Designing a minibinder against a Treponema pectinovorum hemerythrin domain

The binder covers a helical face of a hemerythrin domain-containing protein from Treponema pectinovorum, a surface where nonpolar side chains lie among lysines and small polar residues.

Target sequence: MNTDLYISKHRIVQEYLQTIDKLAKQGVKENAAEIALNINKMTGIIKMHLASEDKLLYPELLASKSENVKKITKQYMDEMGDLYKAYGNFAEEFRTPSKIEENSQKFVESFKAVEAALNTRIAREERELYPLAE

Starting binder, 91 residues: MKKKRKFTFKVDLDNGDFDKDEVYDQLKNSSKIFKLVFTALDSLVVEFSKYFDGKLPDEGPIDVPDYPNAKVKYKYDKEKGELTLELEIEE

In silico complex, binder last:
Amino acid sequence: MNTDLYISKHRIVQEYLQTIDKLAKQGVKENAAEIALNINKMTGIIKMHLASEDKLLYPELLASKSENVKKITKQYMDEMGDLYKAYGNFAEEFRTPSKIEENSQKFVESFKAVEAALNTRIAREERELYPLAE
Amino acid sequence: MKKKRKFTFKVDLDNGDFDKDEVYDQLKNSSKIFKLVFTALDSLVVEFSKYFDGKLPDEGPIDVPDYPNAKVKYKYDKEKGELTLELEIEE
């Protein structure tokens, strides 16, 4: 299958992460409304991305005759659940500008953890998982 | 032979939000049509995320990877939150 849409969503998520990082460095409290907007839009892309993986990518990979491909795919599926839960907690905690303003230091720390986790997962998918579908 | 299909969904393309279970329920009888429609929705979410300033038209063609025998057109009514997909599949 063609993985270009999956990679496109990765780049869109990474652009949101970079924008949020820039806004936070310029001033979390001053930019809280714009940060919240970018988090909400990034969340929509992440949800679509996971749905596409769950409904299209994973079923194709699990139909592989290769036991190694199936094993790797099941590992990625299991790990995604924990990552998505952690992201969801972050996105809900910082859903609004006031929640970001009230806990600006916690926001910075939480965002850095989420950014690192998302970028690590993105790199693993592109280097290991997606080549198995190509 | 050409096959034409039309599907309408409740969608918020600005936020990439739609009822995935509704999509499954409408399309569960055809795994090929389901994959095509879901890929078209995915393509639209990607394209709408790139054009926040309203430059993307409310209707037009959309490229759908892996389906060279299919032509897909969309019509998006933002006020109603409705997306219509028209599929033309050549076999």
């Amino acid at each position: 299958m063609n993985t270009d849409l999956y990679i496109s969503k990765h780049r869109i998520v990474q652009e949101y992460l970079q924008t949020i990082d820039k806004l936070a460095k310029q001033g979390v409290k001053e930019n809280a409304a714009e940060i919240a907007l970018n988090i909400n839009k990034m969340t929509g892309i992440i949800k679509m991305h996971l749905a596409s993986e769950d409904k299209l990518l994973y079923p194709e990979l699990l139909a592989s005759k290769s036991e190694n491909v199936k094993k790797i795919t099941k590992q990625y599926m299991d790990e995604m659940g924990d990552l998505y839960k952690a992201y969801g907690n972050f996105a809900e905690e910082f859903r609004t500008p006031s929640k970001i303003e009230e806990n600006s230091q916690k926001f910075v720390e939480s965002f850095k953890a989420v950014e690192a986790a998302l970028n690590t997962r993105i790199a693993r998918e592109e280097r290991e998982l997606y080549p198995l579908a190509e | 032979m050409k096959k034409k299909r039309k599907f309408t969904f409740k969608v918020d393309l600005d936020n990439g939000d739609f009822d995935k279970d509704e999509v499954y329920d409408q399309l569960k009888n055809s795994s090929k049509i389901f994959k095509l429609v879901f890929t078209a929705l995915d393509s639209l979410v990607v394209e709408f995320s790139k054009y926040f300033d309203g430059k993307l038209p409310d209707e037009g063609p959309i490229d759908v990877p892996d389906y060279p025998n299919a032509k897909v057109k969309y019509k998006y009514d933002k006020e109603k939150g409705e997306l219509t997909l028209e599929l033309e599949i050549e076999e």

All structures and outcomes here are computational predictions of binding, not measurements. Each variant is made from the best design so far, called the parent sequence, and compared with it. Mutations are always in the binder.

At the start, the binder's second helix makes most of the contacts. Its Phe38 lies across target Met48, Ala51, Ser52, Lys55 and Leu56, while its Asp42 forms a salt bridge with target Lys9 and a hydrogen bond with target Ser52. The first helix and the loops touch the edges of this site.

The first variant combines F18L, Y24N and F38E, and predicted affinity decreases sharply. In the parent, binder Phe18 touches target Met48 and binder Tyr24 hydrogen-bonds to target Lys55. The variant has no reliable pose, so its contacts are unknown. Putting a carboxylate on the largely nonpolar patch under binder Phe38 is a plausible cost, though the mutations cannot be separated.

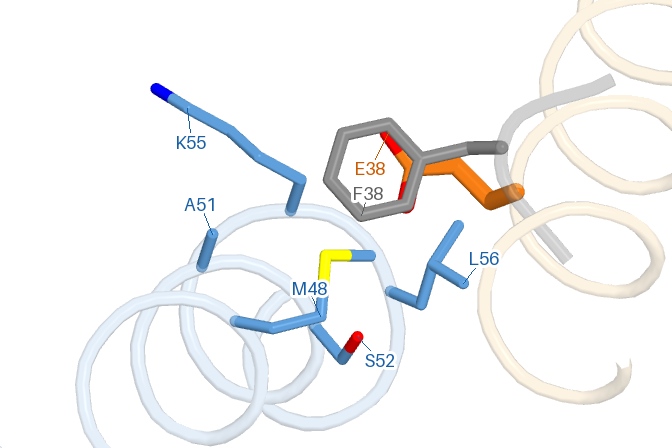
F38E, with the variant overlaid on the earlier pose near target Met48, Ala51, Ser52, Lys55 and Leu56, showing the old side chain in gray, the new one in orange and target residues in blue. These views use one predicted model apiece and draw its polar contacts as dashes; the discussion ignores those that don't recur across predictions.

F18W, Y24F and D66N are predicted to weaken binding. They enlarge the binder's ring beside target Met48, remove the hydroxyl near target Lys55 and neutralize a loop residue that touches target Met1 and Asn2. The model cannot place this variant with confidence, leaving the cause open.

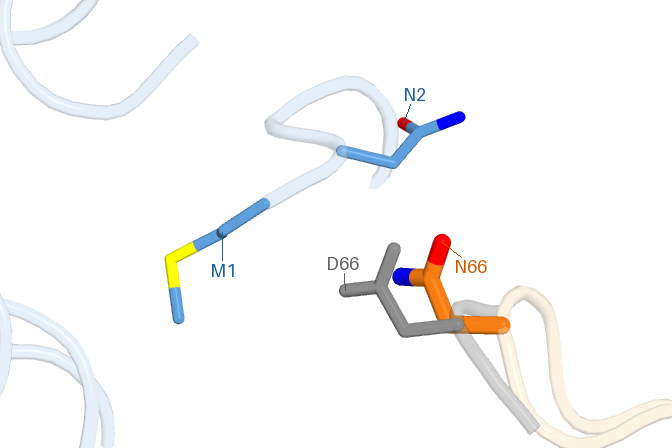
D66N beside target Met1 and Asn2.

With Y24F, V45L and S49E, predicted affinity decreases. Binder Phe24 only grazes target Lys55, having lost the tyrosine's hydrogen bond. Binder Leu45 adds target Ile45 to the existing Met48 contact, and binder Glu49 reaches target Ile12, Tyr16 and Ile45, hydrogen-bonding to the tyrosine. Bringing a charge against isoleucines may offset these gains.

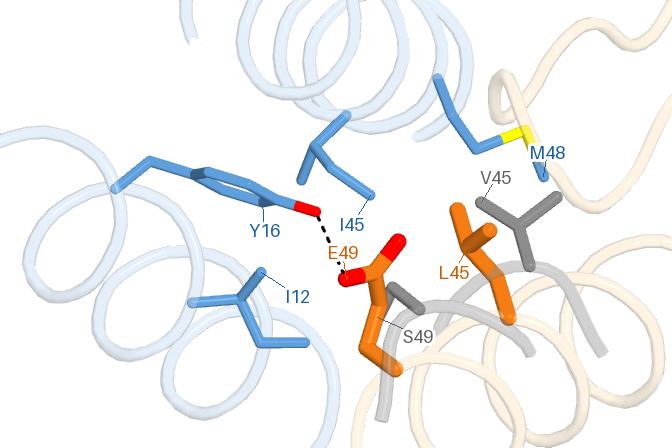
S49E and V45L with target Ile12, Tyr16, Ile45 and Met48.

Combining D42A, S43I and D66N is predicted to weaken binding greatly. Alanine cannot keep binder Asp42's bonds to target Lys9 and Ser52, and isoleucine adds bulk where binder Ser43 meets target Leu5. The loop near target Asn2 also loses a charge. With no dependable pose, none of these can be singled out.

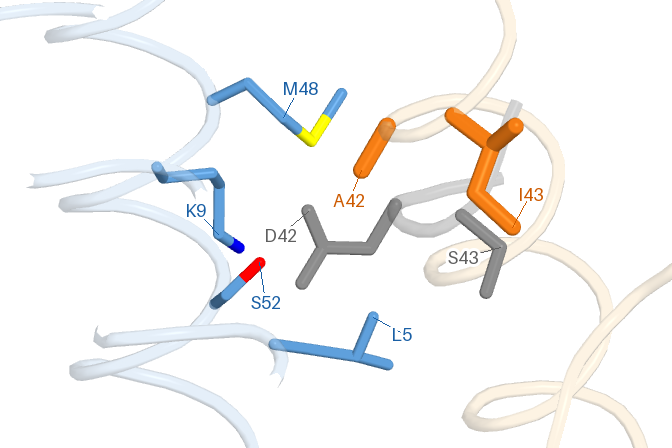
D42A and S43I near target Leu5, Lys9, Met48 and Ser52.

V45F, S49Y and Y51P bring a large increase in predicted affinity. Binder Phe45 keeps the valine's contact with target Met48. Where binder Ser49 hardly reached the surface, Tyr49 lies against target Lys41, Gly44 and Ile45, and its backbone hydrogen-bonds to target Tyr16. Glycine has no side chain, so it probably leaves room for a flat ring. Binder Pro51 meets target Glu15, whereas the old tyrosine had no lasting contact, and binder Phe18 gains packing and a backbone hydrogen bond with target Lys47. All three mutations enter the parent sequence.

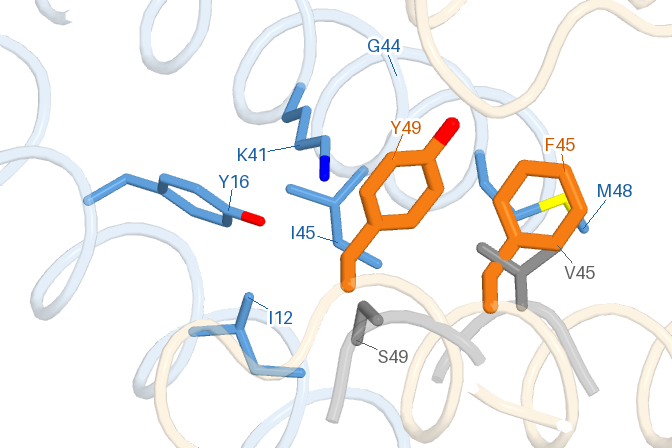
S49Y and V45F with target Ile12, Tyr16, Lys41, Gly44, Ile45 and Met48.

Predicted affinity decreases with F34R, K35I and L41I. Binder Ile35 and Ile41 preserve the contacts with target Leu56 and Met48, respectively, but binder Arg34 gives up the phenylalanine's packing against target Lys55 and Leu56. A positive side chain is probably a poor neighbor for that lysine. Binder Phe18 also loses its hold on target Lys47.

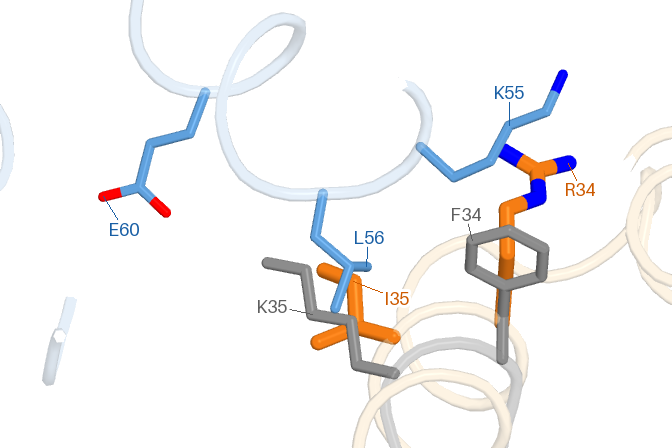
K35I and F34R near target Lys55, Leu56 and Glu60.

The combination of K20L, S31P and D63N is predicted to strengthen binding. In the first helix, binder Leu20 covers target Met48 as well as the Ala51 that the lysine touched, a good chemical match for both. Binder Phe18 leaves that methionine, and binder Gly16 gains a backbone hydrogen bond to target Lys47. Binder positions 31 and 63 have no steady contact before or after, but could act through the fold. This variant becomes the parent sequence.

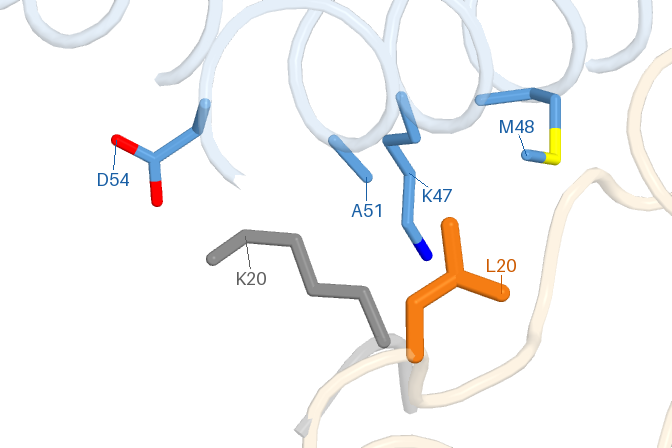
K20L with target Lys47, Met48, Ala51 and Asp54.

For D14N, N15F and Y49M, predicted affinity decreases. Binder Met49 still touches target Lys41 and Ile45 but loses target Gly44 and the bond to target Tyr16. Binder Phe15 trades a backbone hydrogen bond with target Arg95 for packing on target Leu37, while binder position 14 remains marginal. The loop's backbone bonds to target Lys47 disappear too, so either region could be responsible.

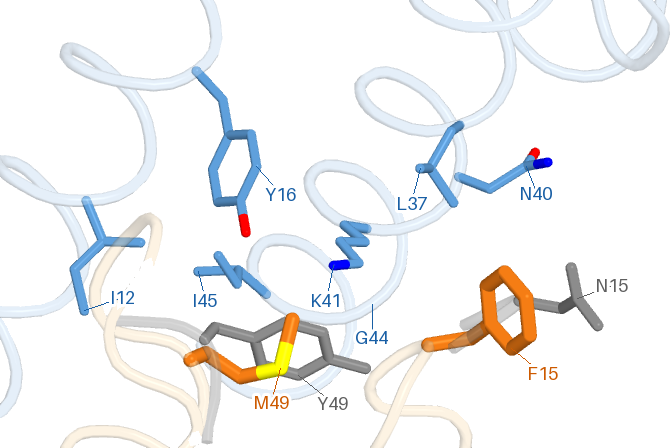
Y49M and N15F near target Tyr16, Leu37, Lys41, Gly44 and Ile45.

F34H, L41A and F45L are predicted to weaken binding substantially. Binder His34 loses the phenylalanine's contact with target Lys55. Binder Leu45 still reaches target Met48, but binder Ala41 scarcely does, and binder Phe38 loses that contact. Thinner nonpolar cover at both sites is a reasonable explanation.

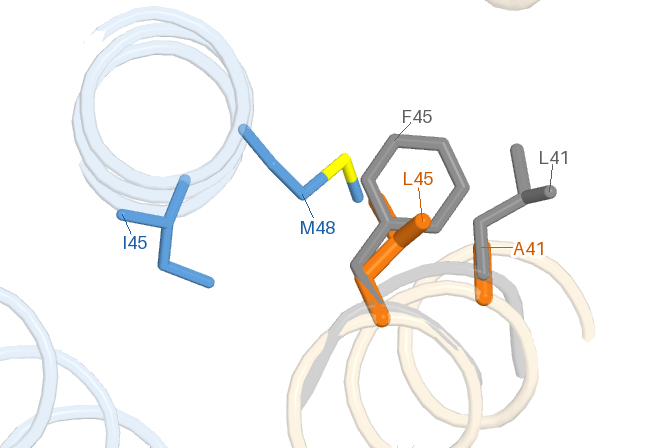
F45L and L41A beside target Ile45 and Met48.

A large decrease in predicted affinity follows D14E, L20F and Y49I. Binder Phe20 keeps the leucine's partners, target Met48 and Ala51, and binder Glu14 loses an already faint contact. Binder Ile49 retains the backbone bond to target Tyr16 and packing on target Ile45, but misses target Lys41 and Gly44. As with methionine here, the loop's bonds to target Lys47 vanish, suggesting that the tyrosine ring helps seat that loop.

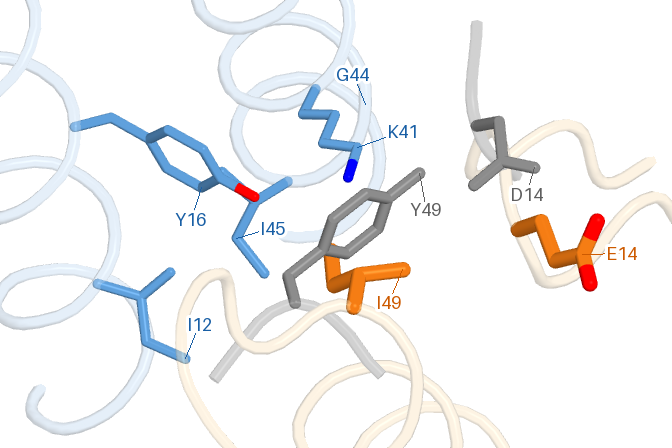
Y49I and D14E near target Tyr16, Lys41, Gly44 and Ile45.

With F45D and K50S, predicted affinity decreases steeply. Binder Asp45 gains a salt bridge to target Lys9 but puts a charge against target Met48, where the ring used to sit. Binder Ser50 is too short to keep the lysine's full contact with target Ile12. The new ion pair apparently does not repay the lost nonpolar packing.

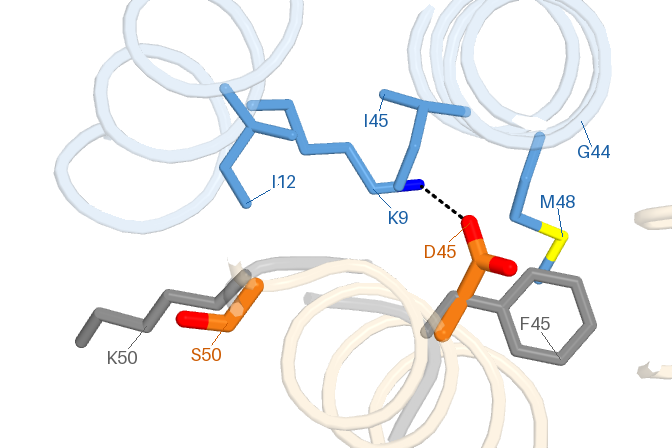
F45D and K50S near target Lys9, Ile12 and Met48.

L41V and D42E leave predicted affinity about the same. Binder Glu42 preserves the salt bridge to target Lys9 and the hydrogen bond to target Ser52, so a longer acid seems to fit. Binder Val41 largely withdraws from target Met48, while binder Asp21 gains a salt bridge to target Lys55. The parent sequence is kept.

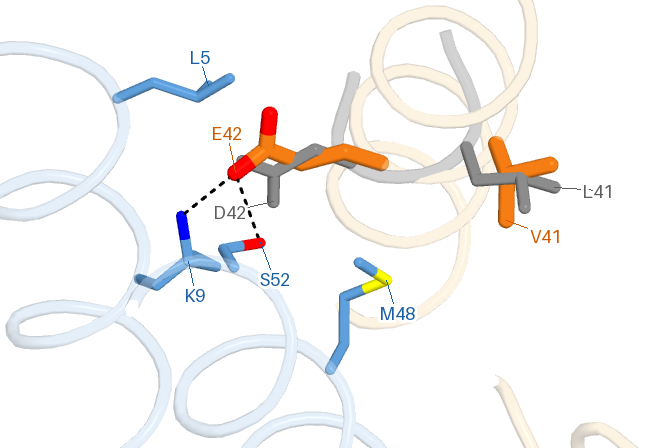
D42E and L41V with target Leu5, Lys9, Met48 and Ser52.

Predicted affinity is essentially unchanged by D14E, L20V and F38L. Binder Leu38 holds target Met48, Lys55 and Leu56 while releasing Ala51 and Ser52, which suggests that an aromatic ring is optional here. Binder Val20 retreats from the surface, but binder Phe18 returns to target Met48 and may compensate. Binder Glu14, like the aspartate, only brushes the target. These mutations are not retained.

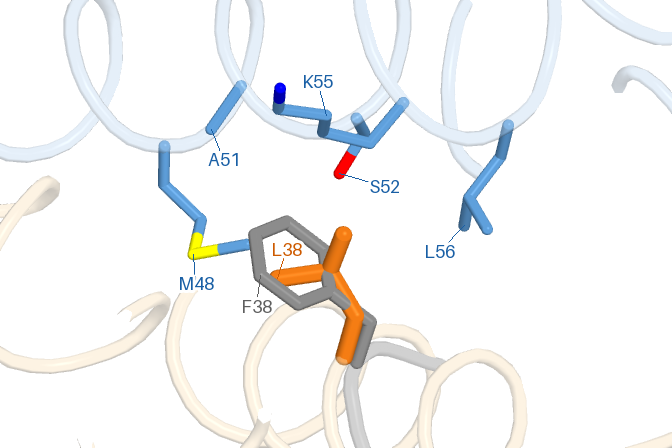
F38L against target Met48, Ala51, Ser52, Lys55 and Leu56.

N15D, F18I and S43G are predicted to weaken binding. Binder Ile18 loses the ring's packing on target Gly44 and nearly all contact with target Lys47, including the backbone bond. Binder Asp15 drops the bond to target Arg95, and binder Gly16 drops its own to target Lys47. Binder position 43 stays barely in reach of target Leu5, so the loosened loop is the likelier cause, though glycine can also destabilize a helix.

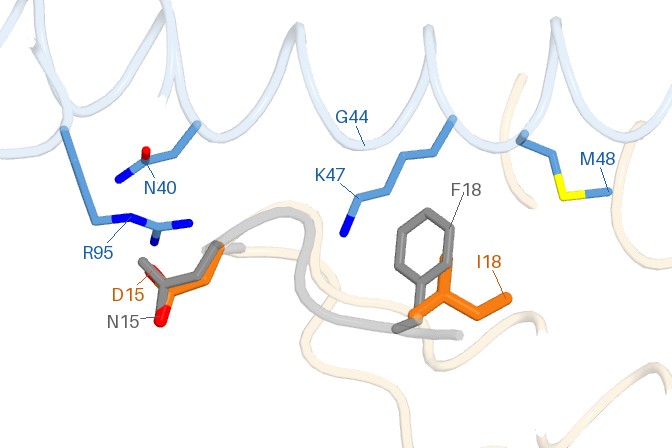
F18I and N15D near target Asn40, Gly44, Lys47 and Arg95.

The mutations N15L, K50Q and D66S make little difference to predicted affinity. Binder Gln50 packs against target Ile12 as the lysine did, suggesting that reach matters more than charge. Binder Leu15 loses the bond to target Arg95, and binder Ser66 loses a faint contact with target Asn2. Neither interaction appears essential, and the parent sequence stays.

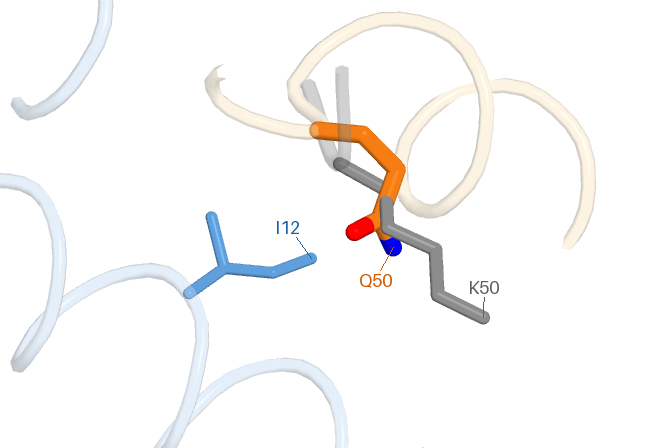
K50Q beside target Ile12.

With Y24A and F48Y, predicted affinity increases. Binder Tyr24 only packs against target Lys55 in this parent, and alanine keeps that contact while binder Asp21 gains a salt bridge to the same lysine. Removing the ring may ease that pairing, although the bridge also appeared in variants with no predicted gain. Binder Phe38 loses target Met48, Ala51 and Ser52, and binder position 48 has no steady contact as either residue, so contacts explain the result only partly. Both mutations are carried forward.

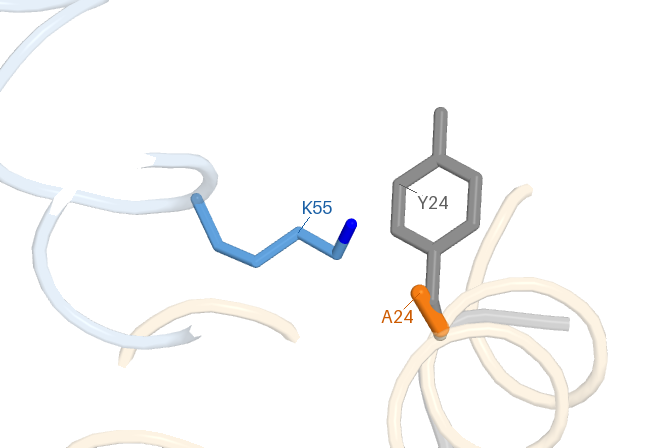
Y24A beside target Lys55.

Together, F34H and D42L are predicted to weaken binding markedly. Binder His34 again fails to keep the contact with target Lys55. Binder Leu42 touches target Met48 and Ser52 but lacks the aspartate's salt bridge and hydrogen bond. Both variants containing F34H fare much worse, so the loss cannot simply be assigned to position 42.

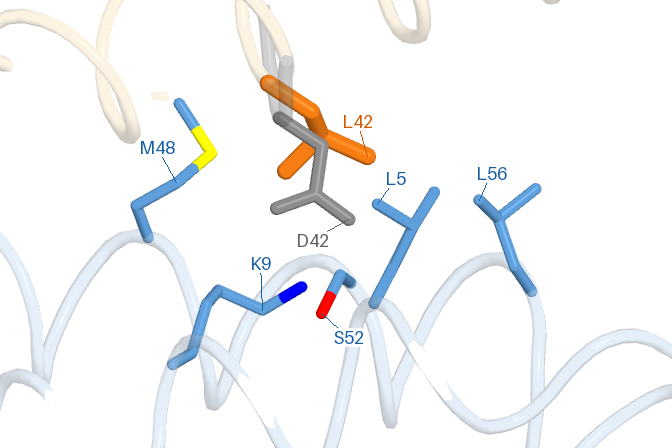
D42L near target Leu5, Lys9, Met48, Ser52 and Leu56.

Predicted affinity decreases greatly with D14N, D17E and D42W, and no credible pose emerges. In this parent, binder Asp14 forms a salt bridge with target Lys41, which asparagine cannot do, while binder Asp17 merely skims target Lys47. Tryptophan may also be too large for the space binder Asp42 occupies among target Leu5, Lys9, Met48 and Ser52.

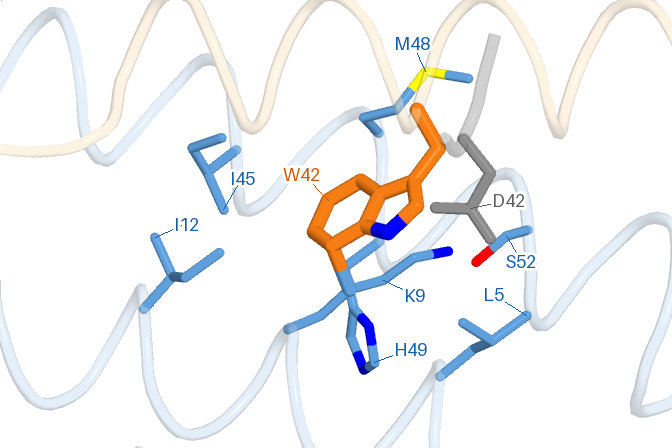
D42W near target Leu5, Lys9, Met48, His49 and Ser52.

D42A, F52N and T84I give no appreciable change in predicted affinity. Binder Ala42 keeps only target Met48, giving up the bonds to target Lys9 and Ser52, while binder Ser43 and Pro65 pick up target Leu5. Binder positions 52 and 84 make no steady contact before or after. The aspartate's bonds therefore seem dispensable in this background, and the earlier loss with D42A may owe more to its companion mutations or its different parent. The parent sequence is unchanged.

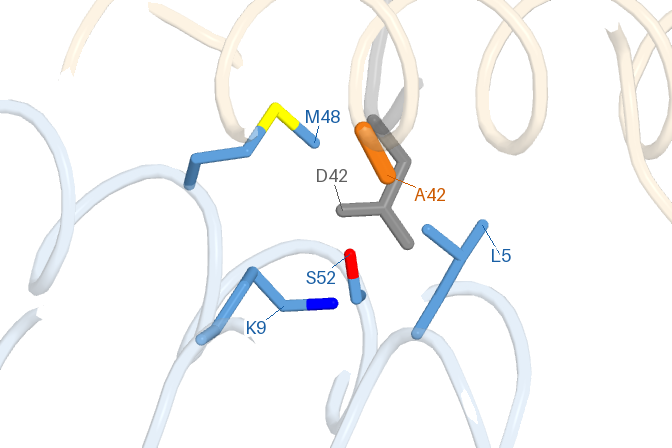
D42A near target Leu5, Lys9, Met48 and Ser52.

The best design carries K20L, Y24A, S31P, V45F, F48Y, S49Y, Y51P and D63N. It has a confidently modelled interface and far higher predicted affinity than the starting binder.

Final sequence: MKKKRKFTFKVDLDNGDFDLDEVADQLKNSPKIFKLVFTALDSLFVEYYKPFDGKLPDEGPINVPDYPNAKVKYKYDKEKGELTLELEIEE

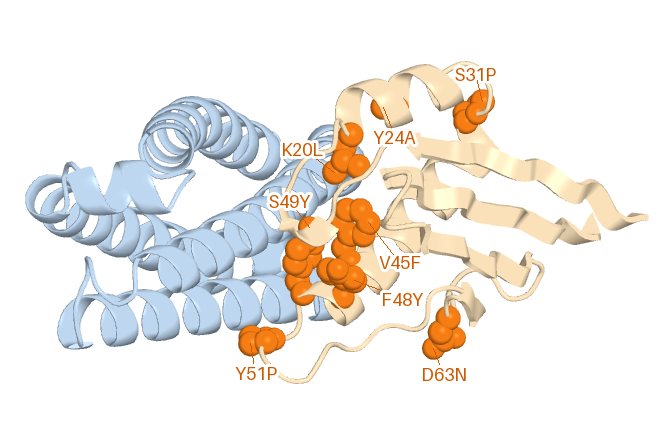
The whole final complex, with the target in pale blue, the binder in pale orange and side chains that differ from the start as orange spheres.

Although no mutation was tested alone, the predictions favor broad nonpolar cover of this helical face. Target Met48 is the center, surrounded by binder Leu20, Leu41 and Phe45. On one side, binder Tyr49 lies over target Lys41, Gly44 and Ile45, with binder Phe18 against target Gly44 and Lys47; both positions seem to suit these rings. On the other, target Lys55 and Leu56 favor phenylalanine at binder position 34 and phenylalanine or leucine at 38. Binder Val46 and a long side chain at 50 cover target Ile12, with binder Pro51 beside target Glu15.

Polar contacts line the rim in the model: binder Asp14 pairs with target Lys41, binder Asp21 with target Lys55 next to a small Ala24, and the binder's loop backbone with target Lys47. Binder position 42 accepts aspartate or glutamate facing target Lys9, or even alanine. The predictions argue against acids at binder positions 38 and 45, arginine or histidine at 34, bulky nonpolar residues at 42, and replacing the rings at 18 and 49 with aliphatic side chains.